User: The target is a bacterial (p)ppGpp synthase/HD superfamily hydrolase, or possibly one domain of it, and the binder is a 67-residue minibinder.

Target: MIVETAKAIARKYHQGQADKARVDYFSGHLTAVASQFHDNELAKAIAYLHDIIEDCDIAPKQLESELMAGGITEQKASTISRVVQLLTKPDVDYFAYLETVKADPLAKVVKLADLTHNMDRSRLNSVSEKDEMRLAKYAKAYAFLTDRHNNPQPTP

Starting design: SPPPRMTPEQLRELIRAVRESARANRMDSRALVKQFKELVFAYPHLTEEQFDELERVFLELIEEARQ

A model of the two together, with the target as the first chain:
């Protein structure tokens, strides 16, 4: 129920969108990320929806309303919308964004699944220098999110 | 206090050093990509803007090396 509602919303809003390899965004990237979750229905739903605010010009409150219209409880719809919002890159400091994601267990596991798919070199026919440099950014983010002691730097 | 971030001046000095080294060593595209990866992991607190600027500089150097 939760996953099927999230999947339907993602399919609707990402209709016609393709990734940089010209693969359908919903059936490609979003499905690949969501398929990494089996028993965690909230994480799976969030995985389908993780780019919807960034890519589709939908506000977090609108997403919450769409989820409830699909039969999801207010509490779960609020949780999904909040975590999707955390996963939406702000215009500000990328490092601060990753710190926020690292601190939320649902955001963290979904972001790690997202990065895993983004780092999958088999998706590309050839890997350009720009692709190699982008892969390095993903690898650094992954290392930061999985590091318990050395990343982030100590704060007061 | 919060962890220090690279200042705009430190980034400019890094970029200057990168350009000088790449040209002095006549680095090809493969070597430039390798150096970019090493720098990304050596500097723990690169902002997205700093990352984008380093990426831009390295793409320029790669293009120069191809000419």

Where does the binder sit?

Advisor: Its second and third helices and their connecting loop lie against the target's helix around E129 to K140, and reach a neighboring patch around K89 to F95. The surface mixes charged side chains with nonpolar ones such as M133 and F95. Every residue I mention numbered 89 or higher is the target's, and the rest are the binder's. All structures and binding effects here are computed, not measured.

User: What does K37Y/P44K/E49A do?

Advisor: It is predicted to bind more tightly than the start and becomes the working design. In helix 2, K37 gives up a salt bridge with target E132, while the tyrosine hydrogen-bonds to the backbone of E132 and A136 and rests on A136. In the loop, K44 forms a salt bridge with D147, where proline only brushed the target. A49, in helix 3, grazes D93. Nearby, E48 trades its K89 salt bridge for hydrogen bonds at D93 and Y94. The replacements arrive together, so none can take sole credit.

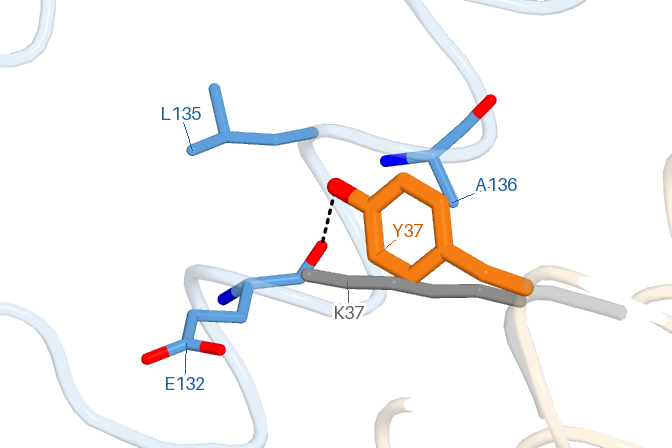
K37Y beside target E132, L135 and A136, with the old side chain gray, the new one orange and the target's residues blue. These views use one predicted model apiece and draw its polar contacts as dashes; the text goes by what most predictions agree on, which may be fewer bonds.

User: And L46A, in the loop?

Advisor: Predicted affinity falls sharply, and the model finds no reliable placement for the binder. L46 only skims target F95 and K140, so its contacts don't explain the loss. Its bulk may support the loop between the helices.

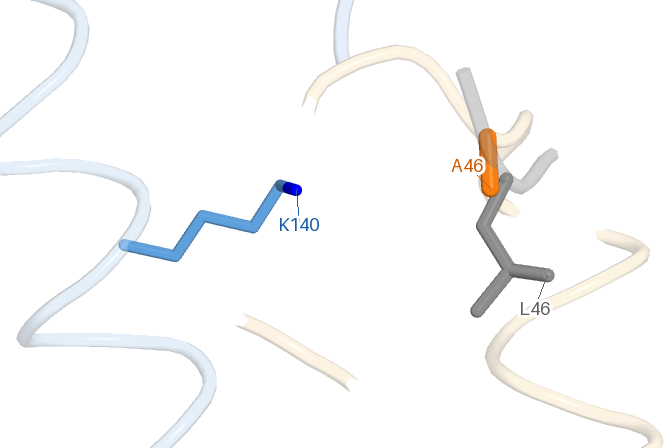
L46A with target K140.

User: What about R66K?

Advisor: It is predicted to be neutral, so arginine stays. Either side chain reaches from the end of helix 3 to form a salt bridge with target E129, which suggests that the two positive charges are interchangeable here.

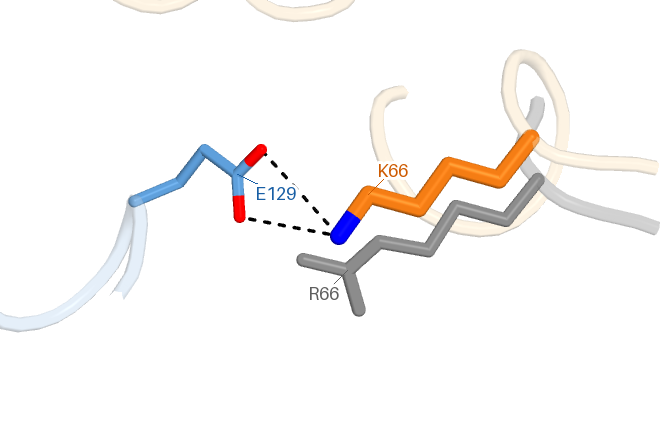
R66K with target E129.

User: How does F41W fare?

Advisor: It ranks far worse than the working design. F41, in helix 2, lies against target A139 and K140. Tryptophan keeps A139 but leaves K140 for A143 and Q153, and the binder shifts, losing the Y37 hydrogen bond to A136 and the E48 bond to D93. The larger ring probably cannot fit without moving its neighbors.

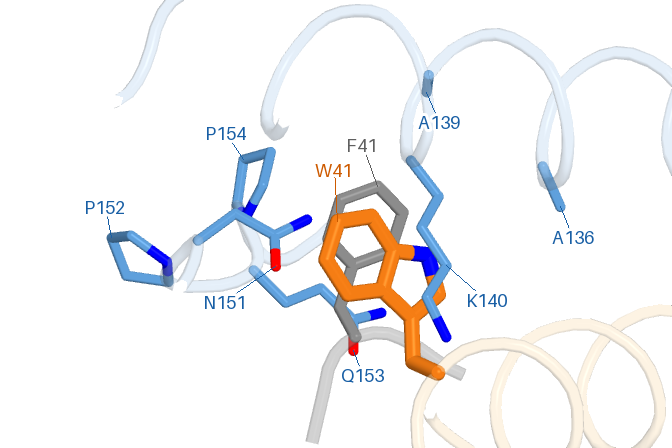
F41W among target residues including A139, K140, A143 and Q153.

User: What happens with L46Q/E48D/E55D/R66M?

Advisor: The variant scores far below the working design and has no dependable pose. It makes loop position 46 polar, shortens the helix 3 glutamates that pair with target K137 and R134, and removes the charge facing E129. Any of these could contribute.

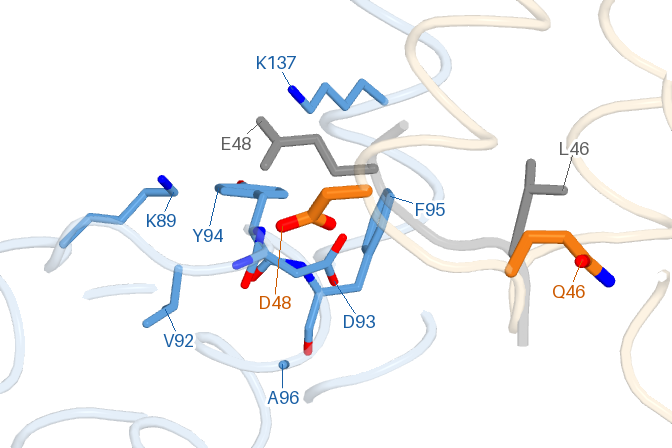
E48D and L46Q laid onto the earlier design's pose, near target D93, Y94, F95 and K137.

User: And F41N/L46I/R66W?

Advisor: This one is predicted to bind more weakly. I46 makes fuller contact with target F95 and K140 than leucine does, but N41 hardly reaches K140 and loses A139, and W66 cannot form the salt bridge with E129. Those losses plausibly outweigh the gain in the loop.

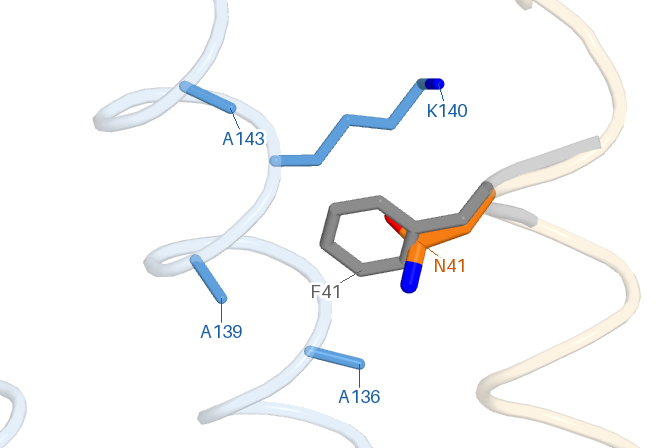
F41N with target A136, A139, K140 and A143.

User: What is the prediction for S29T/F41V/L46K?

Advisor: It is predicted to be strongly deleterious, with no trustworthy pose. S29, in helix 2, hydrogen-bonds to target E129 in the working design, and threonine keeps a hydroxyl there. Valine offers much less surface to A139 and K140, and K46 puts a positive charge near K140. The latter two look more disruptive, though their effects aren't separated.

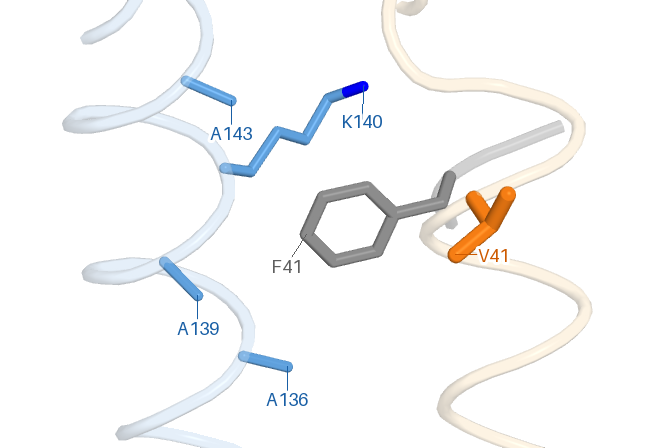
F41V laid onto the earlier design's pose, with target A136, A139, K140 and A143.

User: What does S29R do on its own?

Advisor: It ranks worse. Arginine turns the hydrogen bond with target E129 into a salt bridge, and a few contacts appear elsewhere, including R5 with D93. However, E48 loses its hydrogen bonds to D93 and Y94. A favorable charge pair at one end of the interface may come at the cost of the fit at the other.

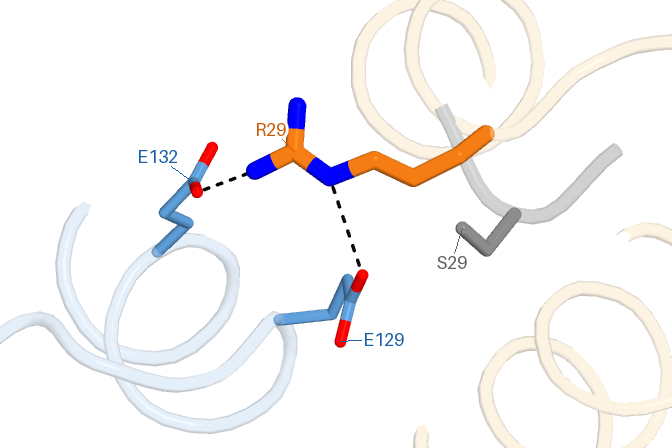
S29R with target E129 and E132.

User: And F41E?

Advisor: Predicted affinity drops steeply, and the binder's placement becomes uncertain. Glutamate might seem a natural partner for target K140, but phenylalanine lies against that lysine and A139. I infer that this spot prefers nonpolar contact, which the hydrocarbon part of a lysine can supply.

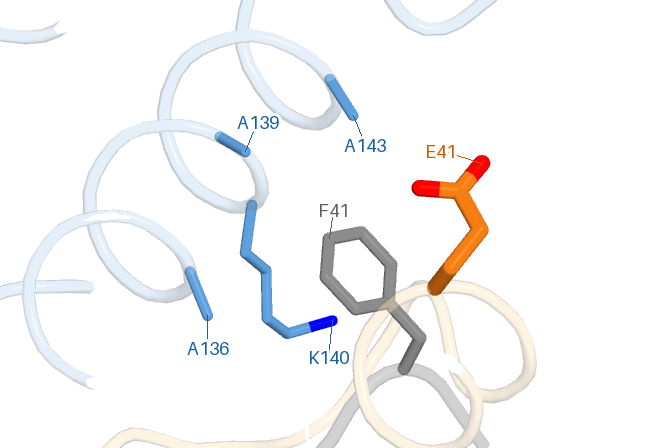
F41E with target A136, A139, K140 and A143.

User: How about F36I/T47V/A49Y/R66N?

Advisor: It scores far below the working design, again without a credible pose. The variant removes the helix 2 ring covering target M133 and A136, and the salt bridge to E129. T47 in the loop and A49 in helix 3 have only glancing contact around D93. No single cause can be identified.

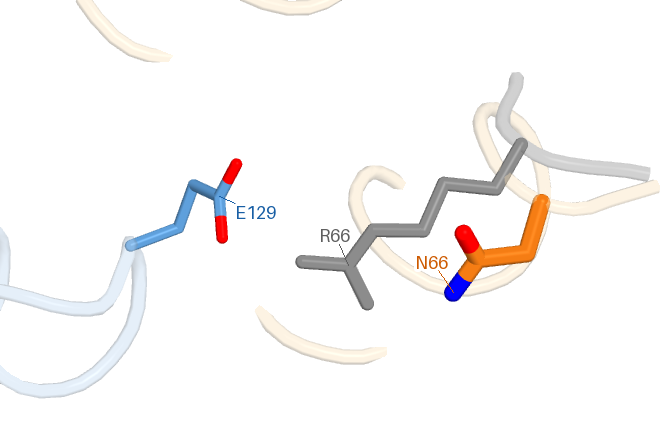
R66N laid onto the earlier design's pose, with target E129.

User: What does E55A do?

Advisor: It is predicted to bind more tightly and becomes the working design. The helix 3 glutamate has a salt bridge with target R134, whereas alanine sits against M133. F51 gains contact with A136 and K140, and L46 with K140, although F58 eases away from M133. A small nonpolar side chain may let the helix settle better, and an exposed salt bridge can be worth little because water competes for both charges.

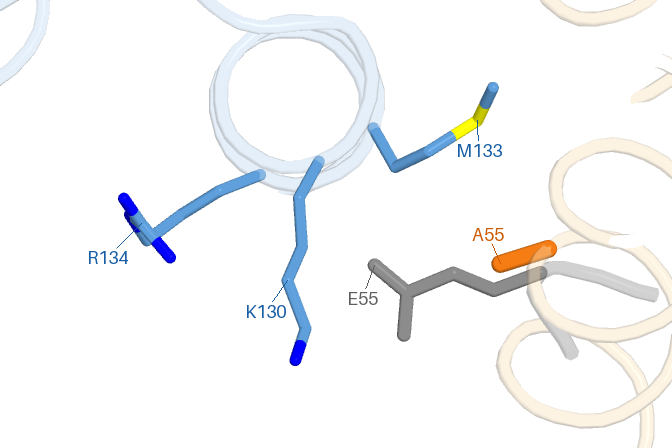
E55A with target K130, M133 and R134.

User: And K34A/F41L/L46M/R66K?

Advisor: It ranks better, so all four replacements carry into the working design. L41 and M46 remain nonpolar and in contact with target K140, though position 41 loses A139. K66 preserves the E129 salt bridge, and position 34 in helix 2 has no lasting target contact either way. E48 gains contact with F95, while Y37 loses its hydrogen bond to A136. These small shifts don't clearly explain the gain.

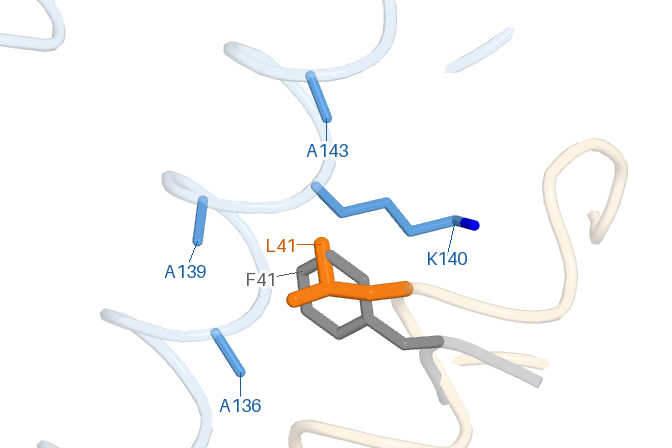
F41L with target A136, A139, K140 and A143.

User: What about S1R/Y37Q/L41I/A55Q?

Advisor: Predicted affinity falls. Y37 hydrogen-bonds to target E132 and spreads over E132, L135 and A136, while glutamine makes only faint contact. I41 still meets K140, Q55 still meets M133, and position 1 stays clear of the target. Losing the tyrosine is the most visible cost, though F51 also slips off A136 and the other replacements may contribute.

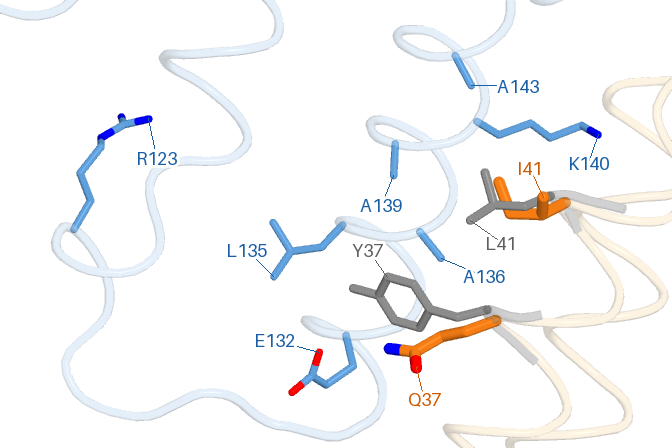
Y37Q and L41I among target residues including E132, L135, A136 and K140.

User: How does F36L/F51L/F58N/L59Q fare?

Advisor: It is predicted to bind far more weakly, and no convincing pose emerges. F36 covers target M133 and A136. In helix 3, F51 spans F95, A136, K137 and K140, F58 brushes M133, and L59 lies on E129, K130 and M133. Shrinking these side chains or making them polar probably dismantles the nonpolar center of the interface, and perhaps the binder's own core.

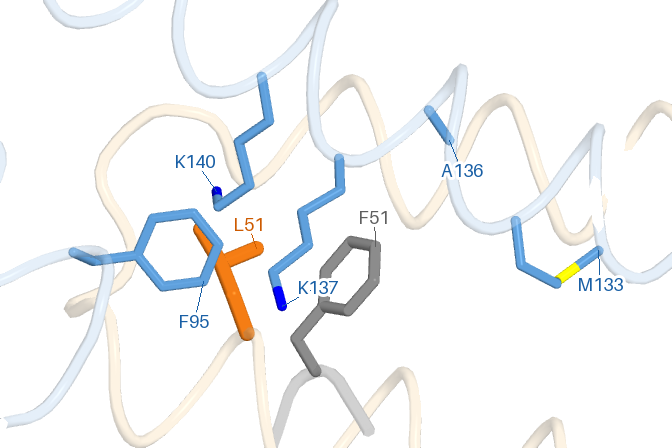
F51L laid onto the earlier design's pose, with target F95, M133, A136, K137 and K140.

User: And M46F/F51V/F58V?

Advisor: This variant ranks far worse. V51 keeps only target K137 from the phenylalanine's broad footprint, and F46 has less contact with K140 than methionine does. V58 gains contact with M133, but Y37 and E48 lose hydrogen bonds to the backbone of E132 and Y94, respectively. The missing ring at 51 is a likely cause, though it isn't tested alone.

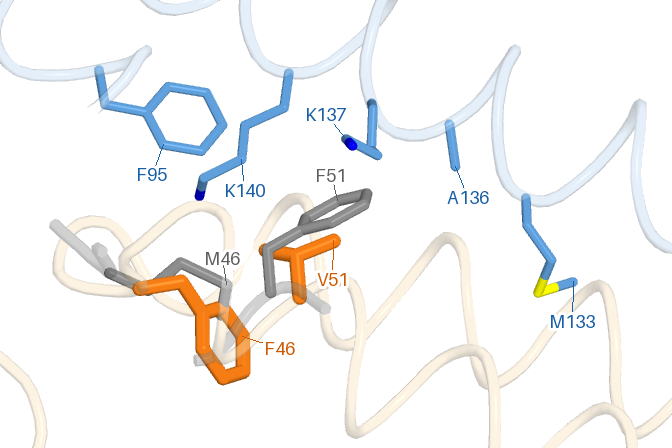
F51V and M46F with target F95, M133, A136, K137 and K140.

User: What does E48D do by itself?

Advisor: It is predicted to be strongly deleterious. E48 hydrogen-bonds with target D93 and the Y94 backbone, despite the nearby negative charge of D93, and forms a salt bridge with K137. Aspartate keeps the bridge and touches Y94 but loses the hydrogen bonds, and F51 comes away from F95, A136 and K140. With the charge unchanged, glutamate's extra reach appears to be what matters.

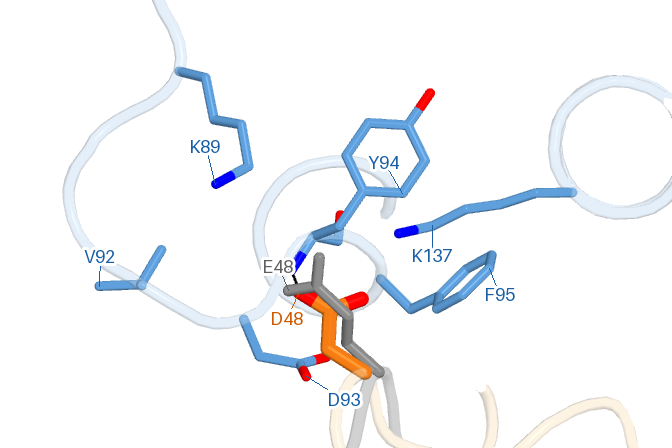
E48D among target residues including D93, Y94, F95 and K137.

User: And F36Y?

Advisor: It scores far below the working design. The ring still lies on target M133 and A136, but E48 loses packing against F95 and K137, and F51 loses A136. The contacts only partly explain so large a drop. The added hydroxyl may be hard to accommodate in these nonpolar surroundings.

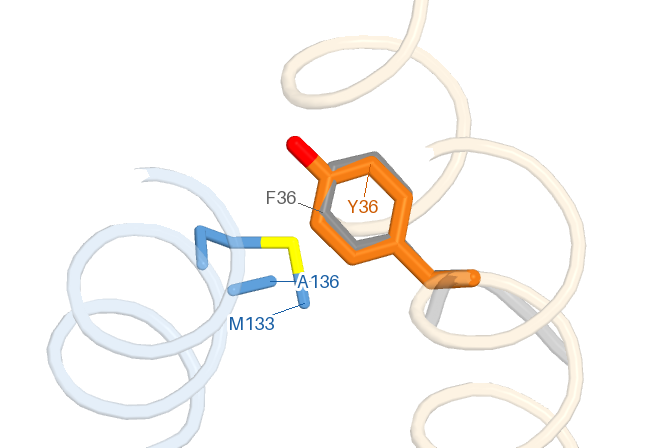
F36Y with target M133 and A136.

User: Which design comes out best, and what does this target want from a binder?

Advisor: The best carries K34A/K37Y/F41L/P44K/L46M/E49A/E55A/R66K. It ranks far better than the start, and its predicted interface is a confident one.

Final design: SPPPRMTPEQLRELIRAVRESARANRMDSRALVAQFYELVLAYKHMTEAQFDELARVFLELIEEAKQ

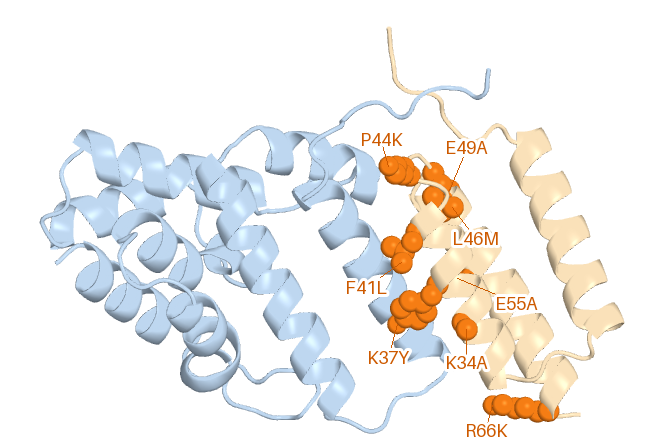
The whole final complex, with the target pale blue, the binder pale orange and side chains that differ from the start as orange spheres.

The predictions favor a nonpolar center over target M133, A136 and the stems of K137 and K140. That means phenylalanine at binder position 36, a small alanine at 55, leucine or phenylalanine at 41, and leucine or methionine at 46. F51 and L59 make broad contacts there too, though they are replaced only in combinations.

Around that center, they favor a full-length glutamate at 48 to reach D93, Y94 and K137, and arginine or lysine at 66 facing E129. Tyrosine at 37 against E132 and lysine at 44 against D147 belong to the best design, although their separate contributions are unknown.

The predictions argue against a hydroxyl on the ring at 36, tryptophan or a negative charge at 41, alanine at 46 and a shorter acid at 48. They also discourage judging a replacement by its salt bridge alone, since gaining one at 29 ranks worse and giving one up at 55 ranks better.